The binder covers a patch of the bacterial enzyme 2-aminomuconate deaminase made up of helix faces, short strands and adjoining loops. This surface mixes acidic and basic side chains with several aromatic ones.

Target sequence: MSDKAPKPVGAYPHARKAGNLLFLSGVGPRKRNSNEIPGVDMDKDGNVISHDIEAQCHAVFNNIRNILEESGSKWDNLVDVTVFLTDMERDFDTYNRIYADYFKSNQPCRTTVGVTSLPTPIAIELKCIATID

Starting sequence of the 85-residue minibinder: MSSELPKIKSIEDFKKYLEENKEELSEKLKKALDNGGKSFKSFWQAEFYKVLFLVSDKVFTDEEEEEIEKLLKEAVEEQGKKYKQ

A model of the two together, with the target as the first chain:
Amino acid sequence: MSDKAPKPVGAYPHARKAGNLLFLSGVGPRKRNSNEIPGVDMDKDGNVISHDIEAQCHAVFNNIRNILEESGSKWDNLVDVTVFLTDMERDFDTYNRIYADYFKSNQPCRTTVGVTSLPTPIAIELKCIATID
Amino acid sequence: MSSELPKIKSIEDFKKYLEENKEELSEKLKKALDNGGKSFKSFWQAEFYKVLFLVSDKVFTDEEEEEIEKLLKEAVEEQGKKYKQ
């Protein structure tokens, strides 16, 4: 049975249970078993040419669902999300519109903040907490 | 009532979805390329992940996801030939 979630970059788990809560490590849009990042165009030297926040949002929300399912939880069990954007001015409106499509029914608590950078050349990452039975 | 697309439960449903939405896909691709900031590749990647979560009525297997990705990439590339004229 294949693992649908991407492997963590460092020495830490995708998720950790504490009581009835499941804490996810930060999740970005990178494809599993790959250095490929949906919505990121790079030049031959590995420098980022551009970001497509729409592709990255769809990808990261899929990654989160896969981690939740593999951990014994589900999308509707999300209770709190923190969203990190590297470019709030460029990306907020598009990210927020797509977010609404994914979080209609579960409506976790949300914080969105801008950050200077993330460990990989991505425009968005989420830190999530869910319930687990 | 939202204008959500039909839920997809199989590869055959996805093939039908592509055929039925061919003109809309072409219009979306043109807008994405014309507006800048999007590449041919980033366009089909967004559509692919959108299909897997928002349009689908199931969590697909790895093999099914690969087939969906292949079919979508091919469909977008075919429409891109028309745009490059």
């Amino acid at each position: 049975m294949s693992d649908k979630a991407p492997k963590p970059v460092g020495a830490y788990p995708h998720a950790r249970k504490a009581g009835n809560l499941l804490f996810l490590s930060g999740v970005g849009p990178r494809k599993r078993n790959s250095n490929e990042i949906p919505g990121v165009d790079m030049d031959k030297d590995g420098n980022v040419i551009s970001h497509d926040i729409e592709a990255q949002c769809h990808a990261v929300f899929n990654n989160i669902r896969n981690i939740l399912e593999e951990s014994g939880s589900k999308w509707d069990n999300l209770v709190d999300v923190t969203v990190f954007l590297t470019d709030m001015e460029r990306d907020f409106d598009t990210y927020n519109r797509i977010y609404a499509d994914y979080f209609k029914s579960n409506q976790p608590c949300r914080t969105t903040v801008g950050v200077t950078s993330l460990p990989t050349p991505i425009a968005i990452e989420l830190k999530c907490i869910a319930t687990i039975d | 009532m939202s204008s959500e697309l039909p839920k997809i439960k199989s590869i055959e449903d996805f093939k039908k979805y592509l055929e039925e939405n061919k003109e809309e896909l072409s219009e979306k691709l043109k807008k994405a390329l014309d507006n800048g900031g999007k590449s041919f590749k980033s366009f089909w990647q967004a559509e692919f992940y959108k299909v897997l979560f928002l349009v689908s009525d199931k969590v697909f297997t790895d093999e099914e996801e690969e087939e969906i990705e292949k079919l979508l990439k091919e469909a977008v590339e075919e429409q891109g030939k028309k745009y490059k004229q």

All structures and outcomes described here are computed predictions, plausible but not verified by measurement. Each step makes one edit to the template, meaning the best design so far. At the start, the binder's second helix supplies most of the contacts, with additions from K38 in the preceding loop and E69 in the third helix.

The first step is S42F, in the binder's second helix, and the variant is predicted to associate more readily than the template. Serine hydrogen-bonds to target D52 and rests against it. Phenylalanine gives up the hydrogen bond but lies against target G39, V40, D41, S50, H51 and D52, while binder K41 switches its salt bridge from target E36 to D41. The ring probably helps by covering surface that serine cannot reach. S42F enters the template.

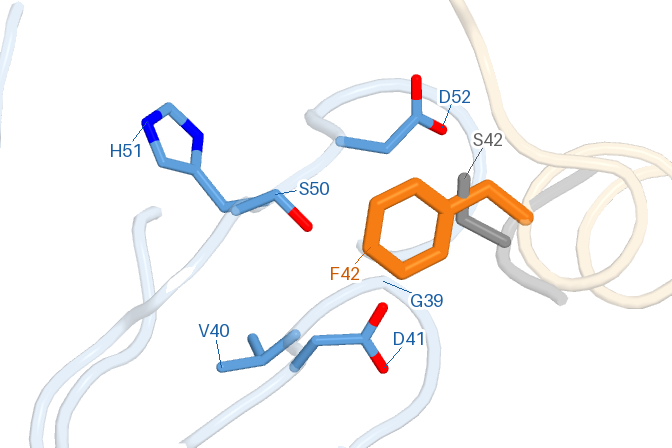
S42F beside target G39, V40, D41, S50, H51 and D52, with the old side chain in gray, the new one in orange and target residues in blue. In every panel, a dashed line is a polar contact in that particular model; only those that persist from model to model count as bonds in the text.

L52Y, farther along the same helix, reduces predicted affinity. Leucine hydrogen-bonds to target R65 through its backbone, whereas tyrosine only grazes target N62 and R65. Binder F53 picks up a backbone hydrogen bond to target R65, but binder L54 loses contact with target D101 and Y102. The larger ring may shift this end of the helix. The template keeps L52.

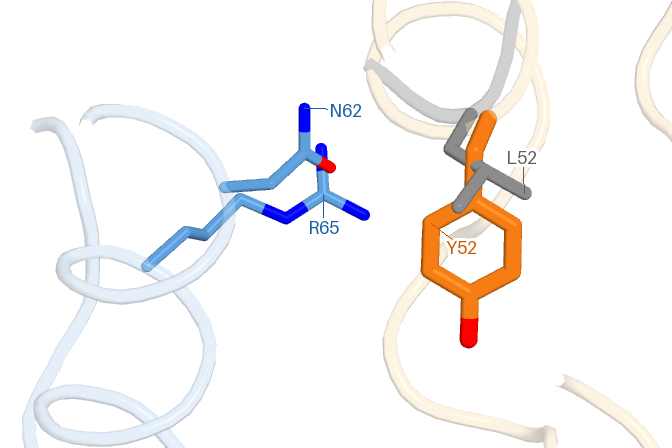
L52Y with target N62 and R65.

With L54F, also in the second helix, modelled binding improves. Both side chains sit against target D101 and Y102, and an aromatic ring plausibly fits that tyrosine-bearing surface more fully. Elsewhere, binder F53 gains a backbone hydrogen bond to target R65, and binder E69 comes near the like charge of target E36. L54F is carried forward alongside S42F.

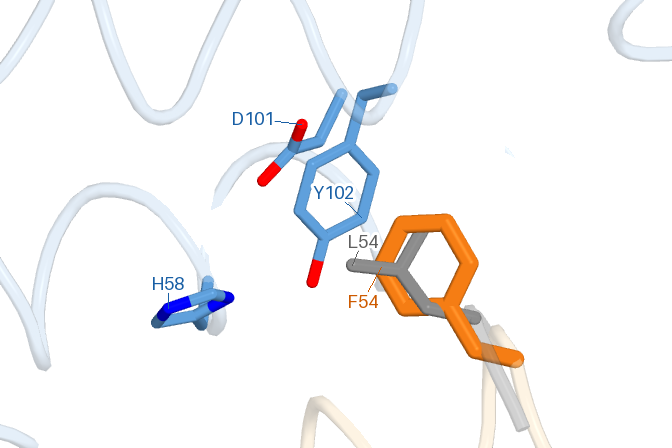
L54F with target H58, D101 and Y102.

F42I brings a large loss of predicted affinity. Phenylalanine spans the target's G39 to D41 and S50 to D52 segments, but the isoleucine variant cannot be placed reliably, so its contacts are unknown. A shorter, branched side chain may be unable to stand in for the flat ring. F42 stays.

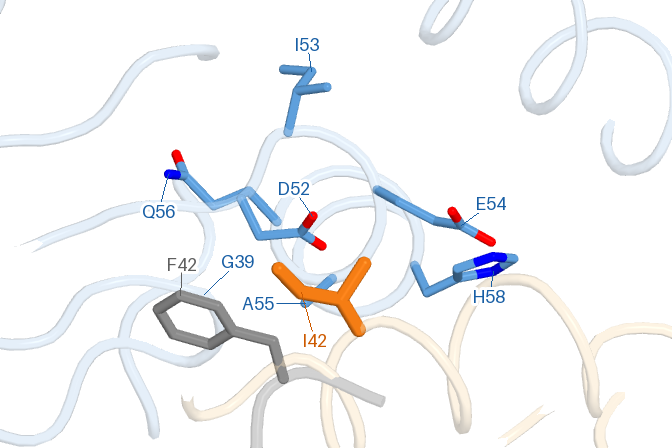
The F42I variant laid onto the template's pose, near target G39, D52, E54 and A55.

The F42L variant is expected to associate far less readily than the template. Leucine keeps contact with target G39 and D52 but loses V40, D41, S50 and H51, and a new contact between binder V59 and target E69 does not compensate. Leucine is hydrophobic and comfortable in helices, so the reach and shape of the ring seem to be what count here. The edit is dropped.

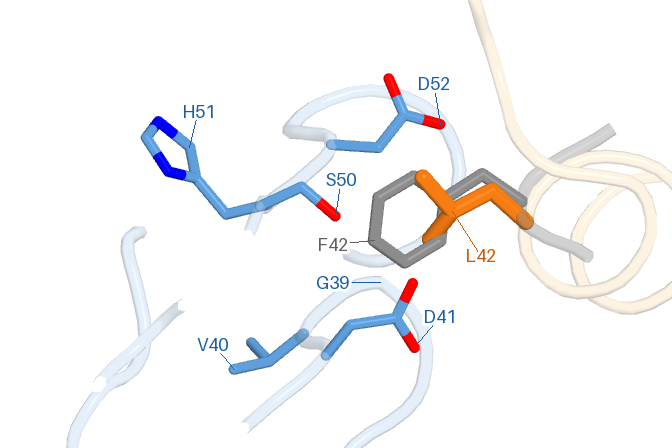
F42L with target G39, V40, D41, S50, H51 and D52.

The F54N edit lowers computed affinity. Phenylalanine rests on target D101 and Y102, while the small, polar asparagine leaves both and merely brushes target R65. The order of phenylalanine, then leucine, then asparagine suggests that this position rewards nonpolar bulk. The template retains F54.

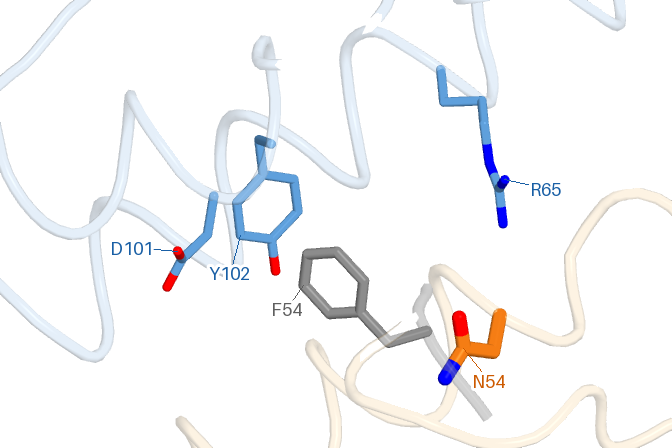
F54N with target R65, D101 and Y102.

Under F53I, in the second helix, predicted binding is severely impaired. The template's ring nestles against target N62, R65, W75 and Y102, and its backbone hydrogen-bonds to R65. With isoleucine, no dependable binding arrangement emerges. A likely reason is that a hollow lined with aromatic groups and an arginine suits a ring better than a short aliphatic branch. F53 is kept.

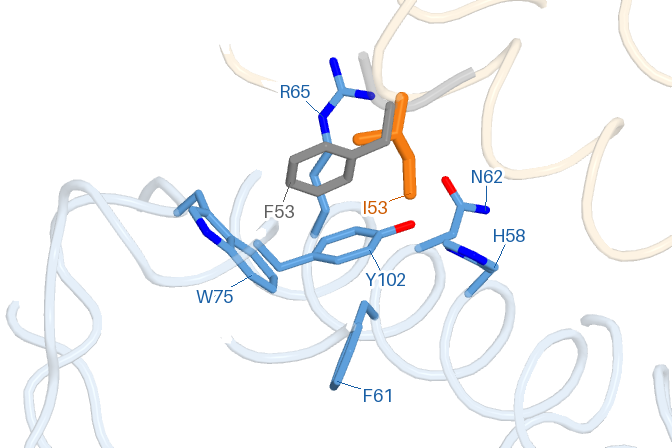
F53I with target H58, F61, N62, R65, W75 and Y102.

E69D, in the binder's third helix, gives a predicted loss of affinity. Glutamate forms a salt bridge with target K31, although it also lies near the acidic target E36. Aspartate has the same charge but makes no lasting contact with the target. Being one methylene shorter, it probably falls short of the lysine. The glutamate remains.

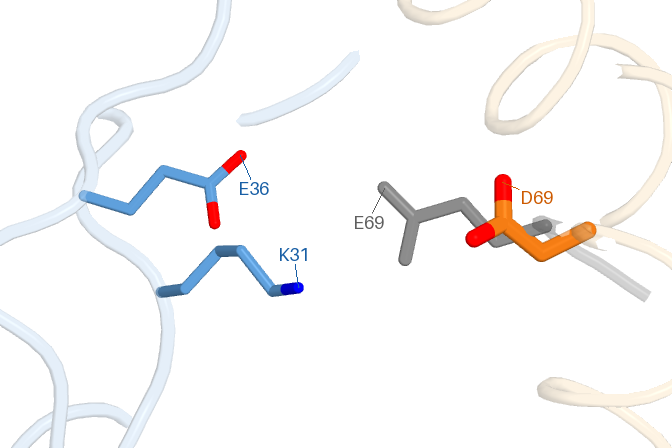
Binder edit E69D with target K31 and E36.

With K50R, in the second helix, the binder is predicted to associate about as readily as the template. Lysine and arginine both lie against target H58, and binder A46 adds a contact with target E54 without evident benefit. The two long, positive side chains appear interchangeable here. The template is unchanged.

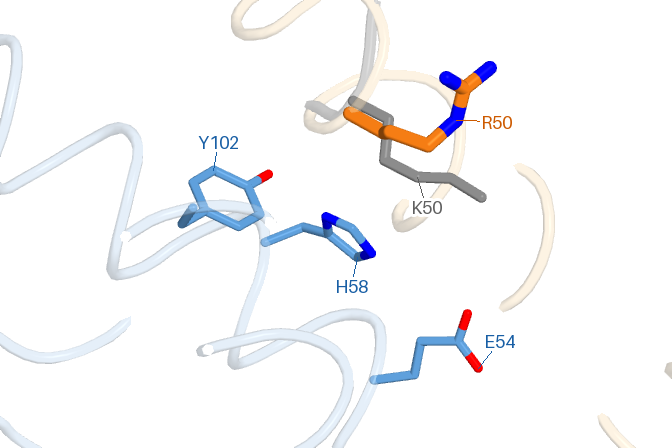
K50R with target E54, H58 and Y102.

K41A, early in the second helix, sharply reduces modelled affinity. Lysine forms a salt bridge with target D41, which alanine cannot do, and the variant's position on the target becomes uncertain. The charge pair may help anchor this end of the helix, next to binder F42. K41 stays.

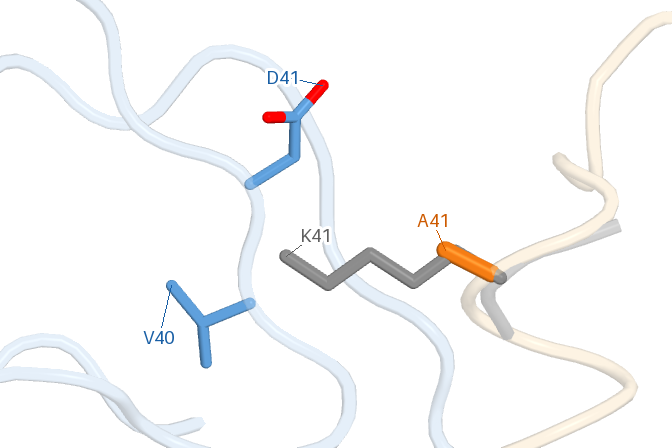
K41A with target V40 and D41.

Under D57E, in the loop after the binder's second helix, computed binding is improved. Neither aspartate nor glutamate touches the target consistently, so the contacts do not explain the gain. The edit preserves charge and adds length, which might influence the loop's own shape. D57E joins S42F+L54F in the template.

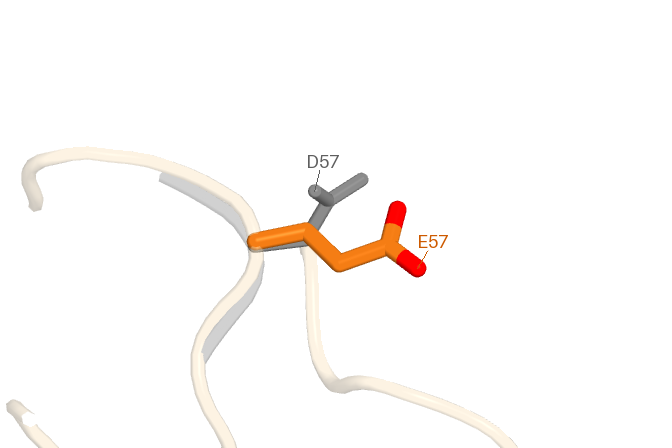
D57E, with no target residue close enough to be drawn.

K50E leads to a large predicted loss of affinity. Lysine lies against target H58, whereas the glutamate variant has no trustworthy placement. The edit reverses the charge close to the acidic target E54, so repulsion is a reasonable inference and agrees with the tolerance for arginine. The edit is discarded.

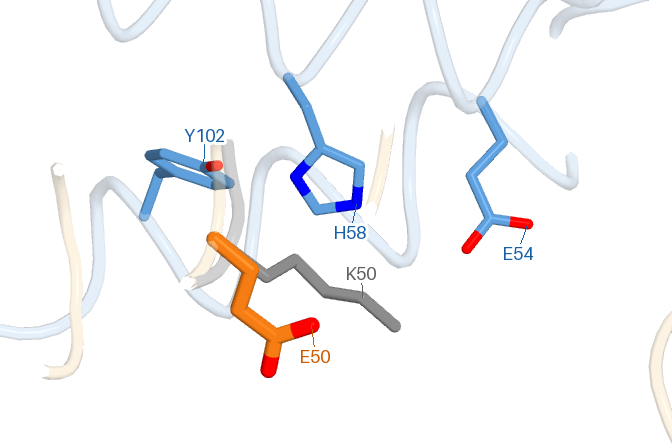
K50E with target E54, H58 and Y102.

The K50I variant is modelled to associate less readily than the template. Isoleucine still meets target H58, so that contact alone does not account for the difference. Across this position, positive side chains fare best, a neutral one worse and a negative one far worse, which points to a role for charge. The template keeps K50.

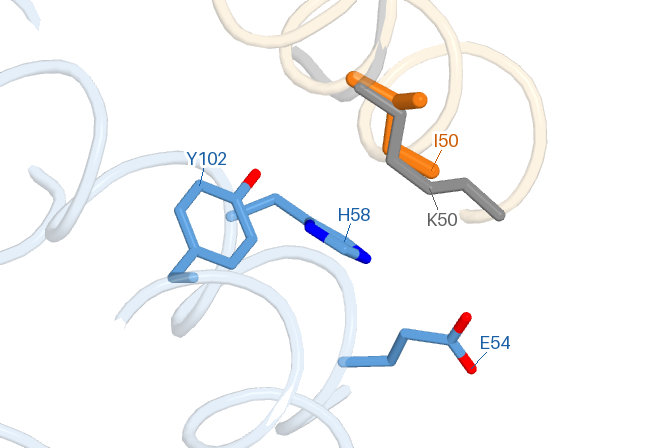
K50I with target E54, H58 and Y102.

The L52T edit greatly weakens predicted affinity. Leucine's only steady link to the target is its backbone hydrogen bond to R65, and the threonine variant cannot be positioned with any certainty. Threonine is less favorable in helices than leucine. Taken with the tyrosine result, this hints that leucine supports the shape of the helix end, though the contacts do not establish it. L52 is retained.

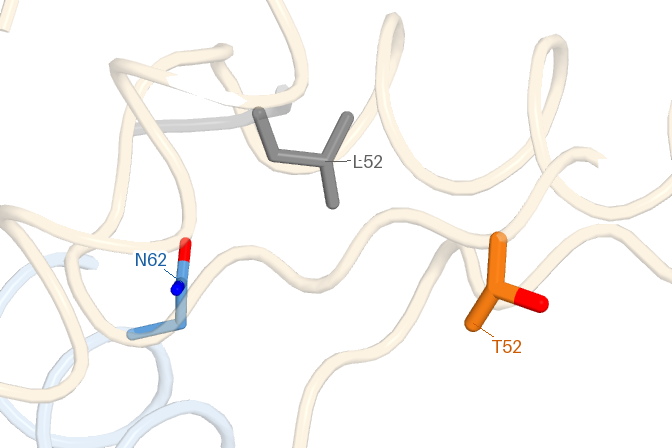
The L52T variant laid onto the template's pose, with target N62.

With D62P, in the binder's third helix, predicted binding is roughly preserved. In the template, aspartate forms a salt bridge with target R32, while proline has no persistent target contact. The bridge may contribute little, and proline is often tolerated near the start of a helix. With no clear gain, the edit is not carried forward.

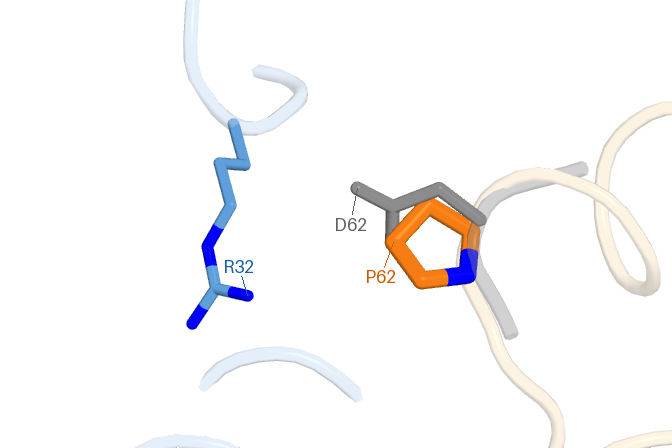
D62P with target R32.

K41I produces a large drop in computed affinity. Isoleucine loses the salt bridge to target D41 and finds no stable partner of its own. Binder V59 and E65 now reach target K4, the latter through a salt bridge, but this does not offset the loss. Since both alanine and the bulkier isoleucine fare poorly, lysine's charge is probably what matters. K41 remains.

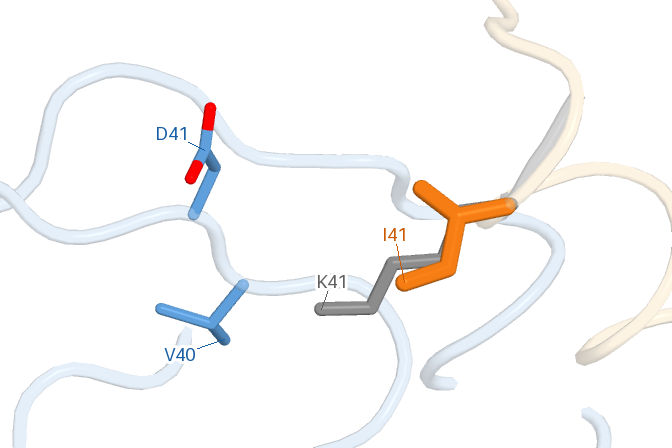
K41I with target V40 and D41.

The best design overall is S42F+L54F+D57E. It is predicted to bind far better than the starting design, and its interface is modelled with confidence.

Final sequence: MSSELPKIKSIEDFKKYLEENKEELSEKLKKALDNGGKSFKFFWQAEFYKVLFFVSEKVFTDEEEEEIEKLLKEAVEEQGKKYKQ

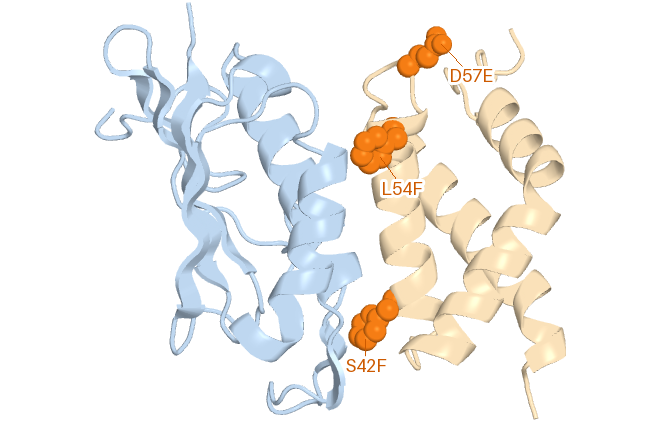
The whole final complex, with the target in pale blue, the binder in pale orange and the side chains changed by S42F+L54F+D57E as orange spheres.

For this target, the predictions favor a binder helix with aromatic side chains near both ends. Binder F42 covers the target's G39 to D41 and S50 to D52 segments, binder F53 sits among target N62, R65, W75 and Y102, and binder F54 meets target D101 and Y102. Binder K38, Q45, A46 and Y49 also line the interface, but they are never edited, so their preferences are untested.

The predictions also favor complementary charge with enough reach: lysine at binder position 41 for target D41, lysine or arginine at binder position 50 near target E54 and H58, and glutamate at binder position 69 for target K31. Leucine at binder position 52 and glutamate at 57 are preferred for less clear reasons, while the salt bridge from binder D62 appears dispensable. The changes they argue against in the binder are smaller side chains in place of the three phenylalanines, loss of positive charge at 41 or 50, a shorter acid at 69, and tyrosine or threonine at 52.